# Designing a nanobody against ribosomal protein eL30

The target is large ribosomal subunit protein eL30 from a Hadesarchaea archaeon.

Target sequence: MDMEKELARAMQTGKVVLGTDRSLKAVKRGEAKLVILASNCPEDVADDFKHYSKISELKVIHLDKNSRELGIICGVPFTVNVLAVIDPGDSAILSAVGSG

Starting nanobody, numbered sequentially along the chain: DVQLVESGGGLVNPGGSLRLSCAASGRTSSIYWMGWFRQAPGKEREFVVAIFGGGNTFDAVSLEGRFTISRDNAKNTVYLQINSLRPEDTAVYYCASLVIRDGDGYPPYNGEYYWGQGTLVTVSS

Folding the sequences together gives this model.
Amino acid sequence: MDMEKELARAMQTGKVVLGTDRSLKAVKRGEAKLVILASNCPEDVADDFKHYSKISELKVIHLDKNSRELGIICGVPFTVNVLAVIDPGDSAILSAVGSG
Amino acid sequence: DVQLVESGGGLVNPGGSLRLSCAASGRTSSIYWMGWFRQAPGKEREFVVAIFGGGNTFDAVSLEGRFTISRDNAKNTVYLQINSLRPEDTAVYYCASLVIRDGDGYPPYNGEYYWGQGTLVTVSS
Repeated sequence: MDMEKELARAMQTGKVVLGTDRSLKAVKRGEAKLVILASNCPEDVADDFKHYSKISELKVIHLDKNSRELGIICGVPFTVNVLAVIDPGDSAILSAVGSG
Repeated sequence: DVQLVESGGGLVNPGGSLRLSCAASGRTSSIYWMGWFRQAPGKEREFVVAIFGGGNTFDAVSLEGRFTISRDNAKNTVYLQINSLRPEDTAVYYCASLVIRDGDGYPPYNGEYYWGQGTLVTVSS
């Protein structure tokens, strides 16, 4: 199961939000099922998401890829510090990160 | 190959609105996203907004929702609606697409960017 392939499929067929503020809003509303953090995500930002993972069923993954690399993985022309998956759509992204 | 042709640019008054069009032809089934960039005089080309196959859209945070993309799949055409135009919106607007070939499951970073020739939008000061 390839996480990068499944993320692209979630972007196409599901609902994914990109960016710190939009991701945090989705988490606070209980909409997010998965958060992916870039390696260079500021520590205070990352700690907020990790706090929510401790008090809910939210999965939080901290990649060994920086924000430029995560943007490239998503296929977008901008850097991505944080993203949240709300609906995996046709993807196996929730299983791919859990199994990987 | 994918070919992109923009239209709809022109001179507009501040506070006005404009709709740009971009028609895609060629290998359009391989398009991952279509969207818009712009380049103001003396500045680097910057991302504006894109629309993905499932209808998800992503915009530059700095533009705060003044730029809206929509799509007509039957015509392989996307539209950029620009509202509340300001002199700083003066730029050449480029349609762009990321095209991923080679079957299911290829990562989008293996794709190729295609660009239109650009259409000039001038907002009078």

All structures and effects described here come from computation, with nothing measured at the bench.

1. Q: Do Tyr32Ile, Asn56Gln and Tyr106Thr together compromise recognition of the target? A: No, predicted recognition is essentially unaffected, and the starting nanobody remains the working design. In CDR1, Ile32 gives up tyrosine's packing against target Ala8 and Gln12 and its hydrogen bond to Cys74, bonding to Gln12 through its own backbone instead. In CDR2, Gln56 keeps a hydrogen bond to the target backbone at Met11, moves another from Gly14 to Val16, and rests against Lys15. Neither residue at binder position 106 makes a lasting contact. The gains and losses may cancel.

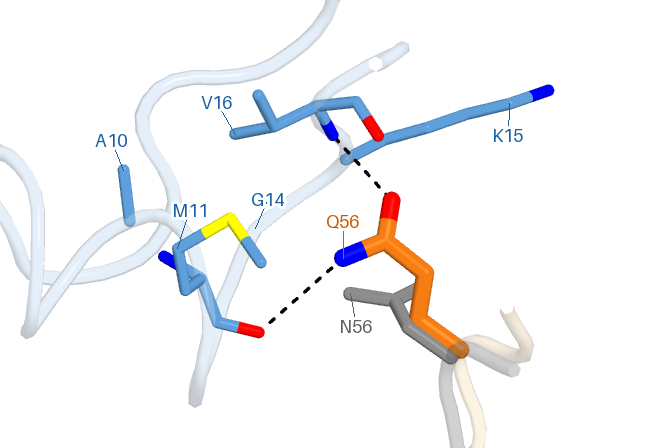
Asn56Gln, with the old side chain in gray, the new one in orange, and target residues including Met11, Gly14, Lys15 and Val16 in blue. The close-ups each come from a single predicted structure, whose polar contacts are dashed; some don't hold up in repeat predictions, and the text doesn't count them.

2. Q: Does Asn110Gly raise binding? A: It doesn't; it lowers predicted binding. This CDR3 position has no stable contact with the target before or after, so the contacts offer no explanation. Glycine allows more backbone motion and might loosen the loop.

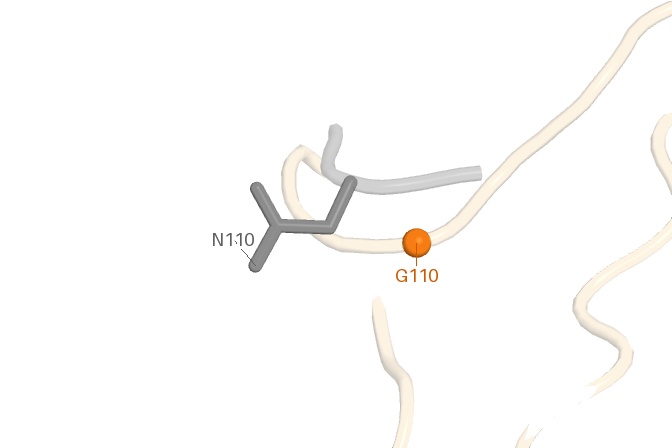
Asn110Gly, with no target residue near enough to be drawn.

3. Q: Would Phe58Val with Asp102Gly be a gain or a loss for binding? A: A predicted gain, and both substitutions enter the working design. In CDR2, Phe58 lies against target Met11 and Leu18, while the smaller valine keeps only Leu18. Position 102 in CDR3 has no persistent contact either way. Elsewhere, binder Tyr32 gains a hydrogen bond to the backbone of target Ala8. A compact hydrophobic residue may let the nanobody settle better against the target's strand, but neither substitution can be credited alone.

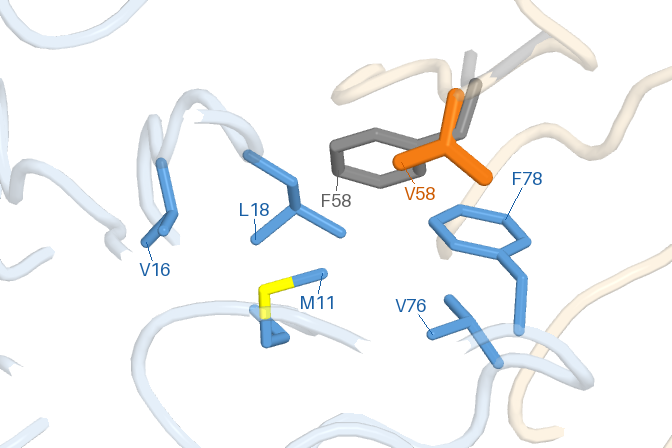
Phe58Val beside target Met11, Val16, Leu18, Val76 and Phe78.

4. Q: Do Tyr32Ala and Pro107Val compromise recognition? A: Yes, modelled recognition suffers. Ala32 makes a backbone hydrogen bond to target Gln12, but loses tyrosine's bond to Ala8 and its packing against both residues. In CDR3, Val107 gives up proline's contact with target Lys5. Binder Val58 picks up target Phe78, which apparently cannot offset the thinner coverage of the target's first helix.

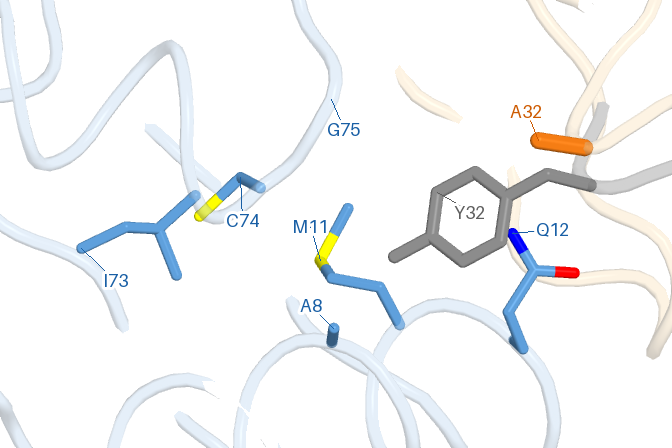
Tyr32Ala near target Ala8, Met11, Gln12 and Cys74.

5. Q: Does Tyr32Glu on its own raise binding? A: It doesn't; computed binding falls. Glu32 touches target Gln12 and hydrogen-bonds to it through both backbone and side chain, but loses Ala8. Binder Gly53, Asn56 and Pro107 also gain contacts, with target Gln12, Met11 and Glu4 respectively. Extra hydrogen bonds need not pay off: a carboxylate is costly to pull out of water, and may suit this spot less well than a largely nonpolar side chain.

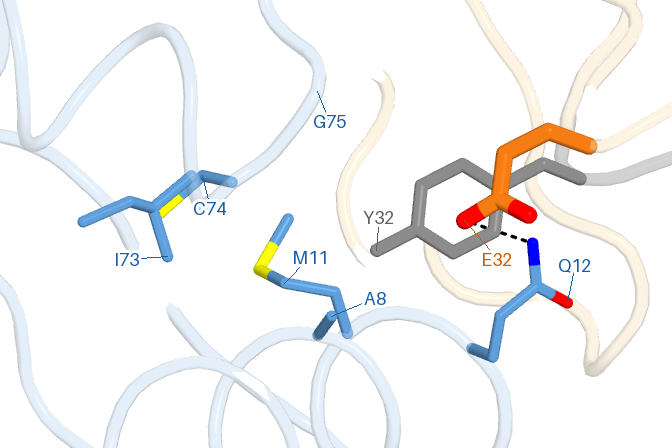
Tyr32Glu with target Ala8, Met11, Gln12 and Cys74 nearby.

6. Q: Would Phe52Leu be a gain or a loss for binding? A: A large predicted loss. Phe52 in CDR2 sits against target Met11 and Gln12, and with leucine there the nanobody cannot be placed reliably on the target. Since leucine is also hydrophobic, the ring's size and flat shape probably matter. Aromatic faces often pair well with methionine.

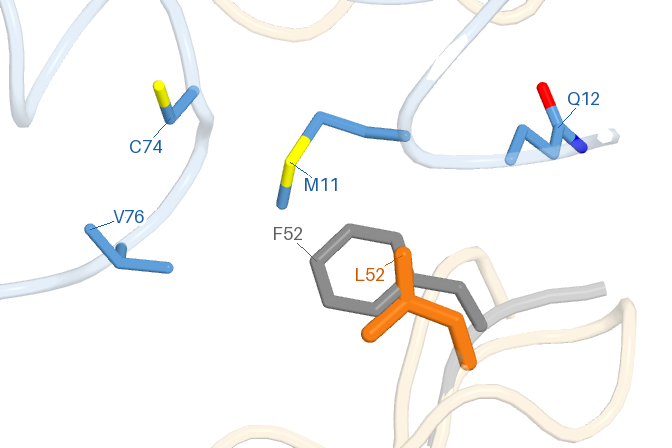
Phe52Leu among target Met11, Gln12, Cys74 and Val76.

7. Q: Does pairing Phe52Met with Val58Leu compromise recognition? A: Yes, severely, in the prediction. Met52 holds target Met11 but loses Gln12, while Leu58 keeps the contact with Leu18. Binder Phe47 comes away from target Pro77, and binder Asn56 loses its bond to target Val16, although binder Tyr106 gains one to target Asp2. The previous mutant makes the missing ring the likelier cause, but Leu58 may contribute.

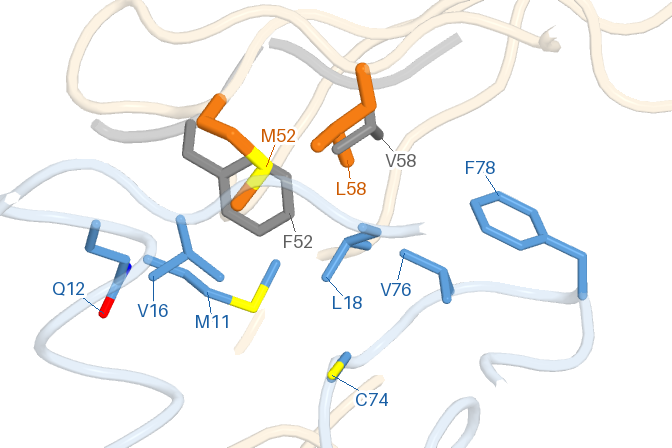
Phe52Met and Val58Leu near target Met11, Gln12, Leu18 and Phe78.

8. Q: Do Tyr32Thr and Phe52Met together raise binding? A: They don't; predicted binding drops sharply. The pair removes two aromatic rings that between them cover target Ala8, Met11 and Gln12. No dependable model of the complex emerges, so new contacts cannot be read. The result fits a need for Phe52 and says little about threonine itself.

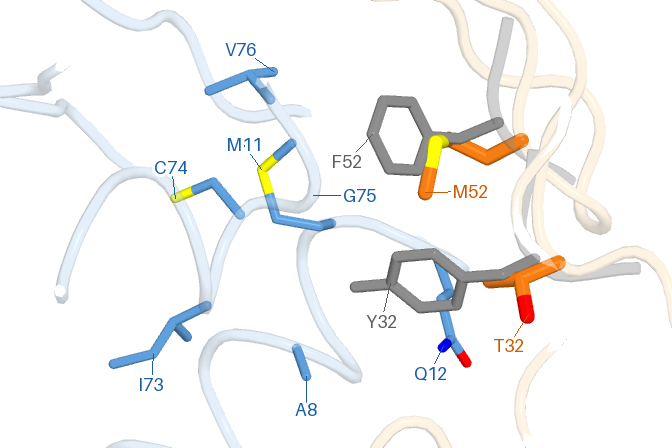
Tyr32Thr and Phe52Met beside target Ala8, Met11, Gln12 and Val76.

9. Q: Would Gly54Leu with Asn56Ser be a gain or a loss? A: A large loss in computed binding. Gly54 in CDR2 makes a backbone-to-backbone hydrogen bond with target Gln12, which leucine trades for side-chain contact with Thr13. The shorter Ser56 bonds to the target backbone at Gly14 instead of Val16, and binder Tyr113 newly touches target Pro77. Disturbing CDR2's close fit to the target backbone is a plausible cause, though the two substitutions cannot be separated.

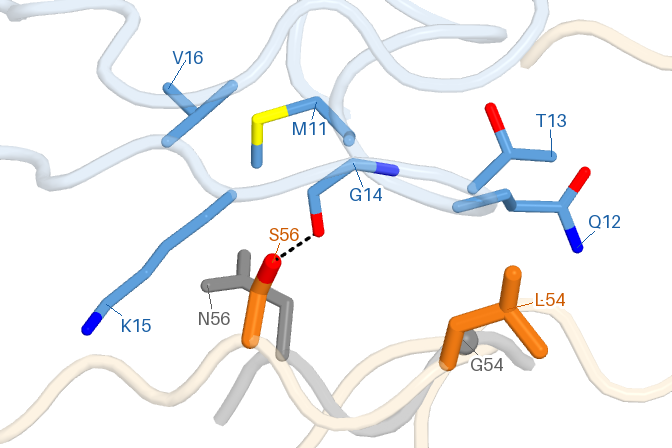
Gly54Leu and Asn56Ser along the target stretch from Met11 to Val16.

10. Q: Does Pro108Phe compromise recognition? A: No, predicted recognition is about the same, and the working design keeps proline. Pro108 in CDR3 rests against target Ile72 and Ile73, and phenylalanine retains both while extending to Glu4 and Lys5. Binder Asn56 switches its hydrogen bond from target Val16 to Met11, and binder Val58 and Val61 reach target Phe78 and Arg22 respectively. Covering more surface brings no evident benefit here.

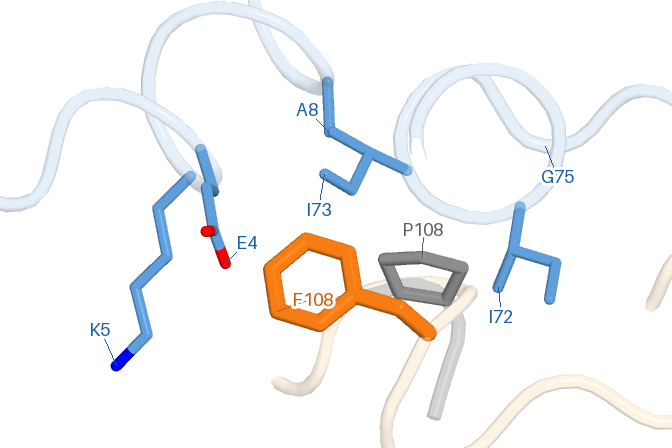
Pro108Phe near target Glu4, Lys5, Ile72 and Ile73.

11. Q: Does combining Val58Tyr, Gly103Asp and Tyr109Gly raise binding? A: It doesn't; it lowers modelled binding. Tyr58 keeps target Leu18 and adds packing and a hydrogen bond at Met11. In CDR3, position 103 still has no regular partner, while position 109 goes from grazing target Glu4 and Ile72 to grazing only Ile72. Binder Pro108 gains target Ala8. These contacts do not readily explain the decline; renewed bulk at 58 or a changed CDR3 shape could be responsible.

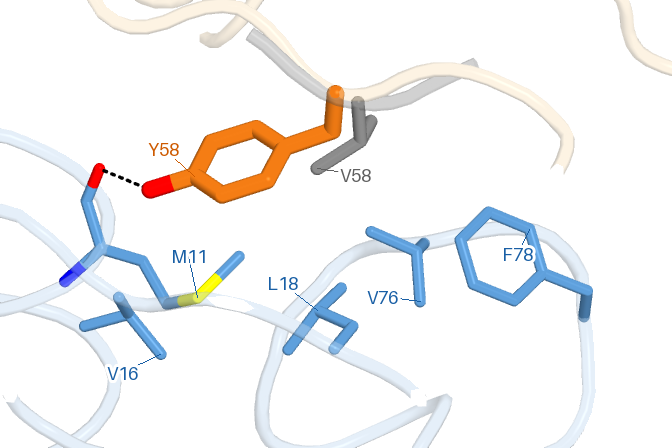
Val58Tyr beside target Met11, Val16, Leu18 and Phe78.

12. Q: Would Gly54Leu with Pro108Trp be a gain or a loss? A: A loss for predicted binding. Leu54 touches target Thr13 and this time preserves the backbone bond to Gln12. Trp108 keeps target Ile73, leaves Ile72 and spreads over Glu4, Lys5 and Ala8. The nanobody also shifts on the target, suggesting that the added bulk at one or both positions is hard to accommodate.

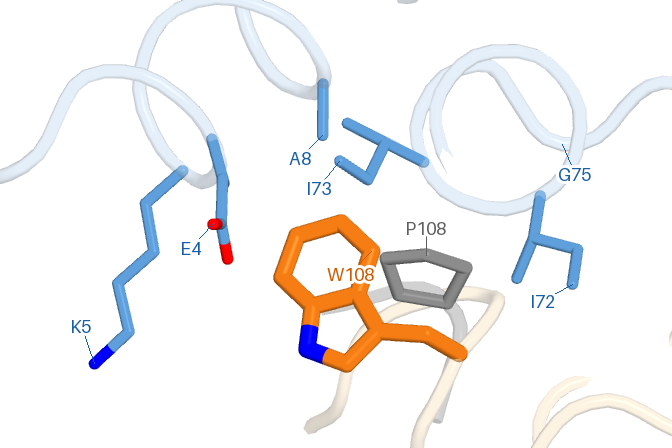
Pro108Trp with target Glu4, Lys5, Ala8, Ile72 and Ile73.

13. Q: Does Asp59Thr compromise recognition? A: No, computed recognition holds about level, and aspartate stays in the working design. Asp59 in CDR2 forms a salt bridge with target Arg22, which threonine only brushes. Binder Glu64 then forms its own salt bridge with that arginine, and binder Val58 gains target Phe78. One acidic residue seems able to stand in for another.

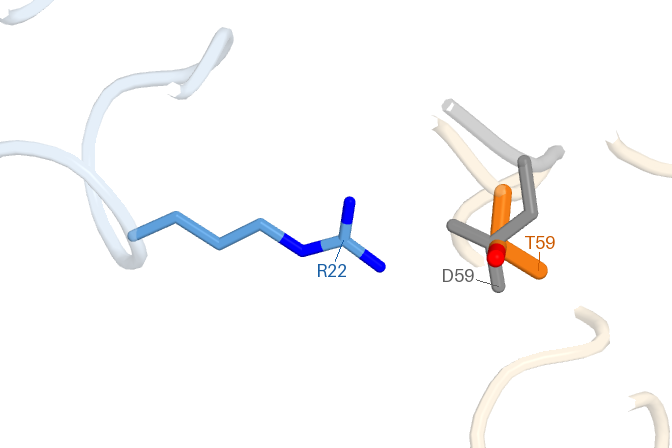
Asp59Thr next to target Arg22.

14. Q: Do Phe52Asn and Pro108Ile raise binding? A: They don't; expected binding is far weaker. In the working design these positions touch target Met11 and Gln12, and Ile72 and Ile73, respectively. The mutant has no trustworthy placement to compare with that. A small polar amide is probably a poor replacement for the ring at 52, and the effect of Ile108 remains unknown.

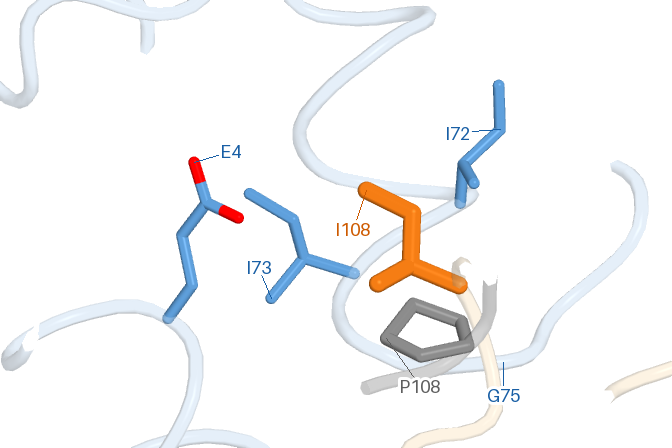
Pro108Ile near target Glu4, Ile72, Ile73 and Gly75.

15. Q: Would Phe52His be a gain or a loss? A: A heavy loss in predicted binding. Phenylalanine's packing against target Met11 and Gln12 gives way to a complex too uncertain to interpret. Histidine is flat and aromatic, but smaller and more polar. Taken with the leucine mutant, this suggests that the site needs a ring that is also hydrophobic.

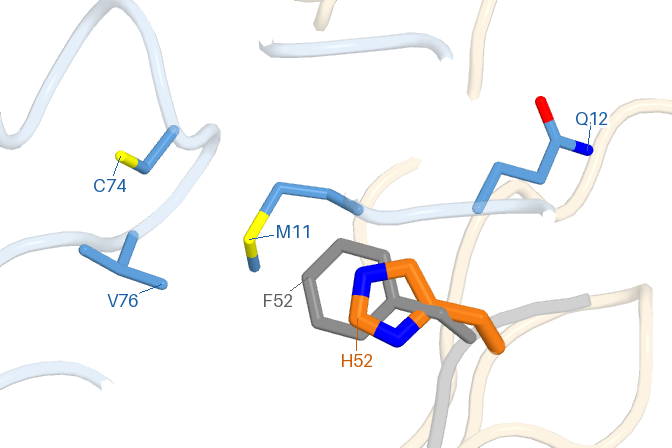
Phe52His beside target Met11, Gln12, Cys74 and Val76.

16. Q: Do Tyr32Ile, Asn56Gln and Asp104Ala together compromise recognition? A: No, predicted recognition improves, and all three join the working design. Where Asn56 bonds only to the backbone of target Val16, the longer glutamine also bonds to that of Met11 and lies against Lys15. Ile32 leaves target Ala8 and just skims Gln12, while Ala104 in CDR3 gives up a salt bridge with target Lys5. Binder Val58 gains target Phe78, and binder Phe52 loses target Gln12. Glutamine's reach is a tempting explanation, but the first mutant carries the same substitutions at 32 and 56 without benefit. The difference may lie in Ala104, the retained Tyr106, or the presence of Val58 and Gly102.

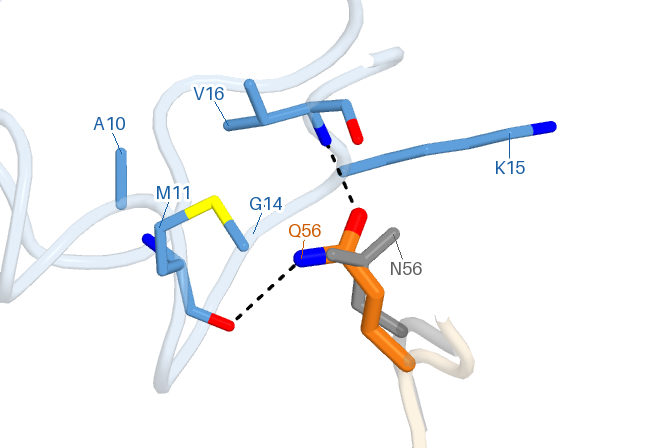
Asn56Gln alongside target Ala10, Met11, Gly14, Lys15 and Val16.

17. Q: Does Pro108Ser raise binding? A: It does in the prediction, and serine is carried forward. Ser108 preserves proline's packing against target Ile72 and Ile73 and adds a hydrogen bond to Glu4. Binder Pro107 gains target Gly75, while binder Asp59 loses a backbone hydrogen bond to target Arg22 but keeps its salt bridge. A small hydroxyl side chain probably suits the nearby carboxylate better than a bulky ring does, and releasing proline's backbone constraint may also help.

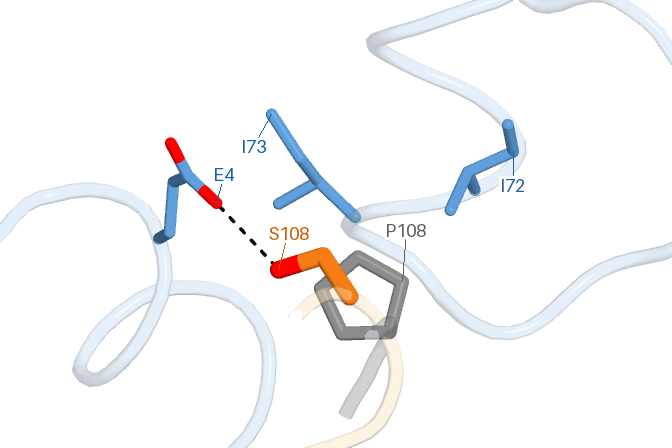
Pro108Ser beside target Glu4, Ile72 and Ile73.

The best design overall carries Tyr32Ile, Asn56Gln, Phe58Val, Asp102Gly, Asp104Ala and Pro108Ser. Its predicted binding is far better than the starting nanobody's, and its interface is modelled with confidence.

Final sequence: DVQLVESGGGLVNPGGSLRLSCAASGRTSSIIWMGWFRQAPGKEREFVVAIFGGGQTVDAVSLEGRFTISRDNAKNTVYLQINSLRPEDTAVYYCASLVIRGGAGYPSYNGEYYWGQGTLVTVSS

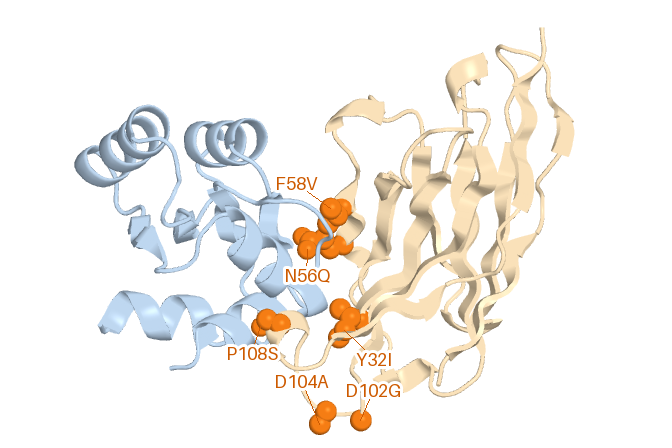
The whole final complex, with the target in pale blue, the nanobody in pale orange, and side chains that differ from the start as orange spheres.

So what does eL30 want from a binder? The predictions point most strongly to CDR2. They favor phenylalanine at binder position 52, against target Met11, and every mutant lacking it fares far worse. Around it, the favored combination has glycine at 54 for backbone pairing with target Gln12, glutamine at 56 to reach the target backbone at Met11 and Val16, and a compact valine at 58 against target Leu18 and Phe78. The evidence for those three comes only from combined substitutions.

In CDR3, the predictions favor a small hydrogen-bond donor, serine, at 108, where it meets target Glu4, Ile72 and Ile73. Target Arg22 finds an acidic partner in either binder Asp59 or Glu64. Binder Trp33, Phe37, Phe47 and Leu98 hold the target loop from Gly75 to Phe78, though no mutant tests them. Binder position 32 accepts tyrosine or isoleucine.

The predictions argue against replacing the binder's Phe52, putting glutamate at 32, or putting glycine at 110, even though that position makes no stable contact. Less directly, they also discourage alanine at 32 and leucine at 54. Large rings at 108 bring no predicted gain despite touching more of the target, so the favored approach is to keep the aromatic anchor and surround it with modest side chains and well-placed hydrogen bonds.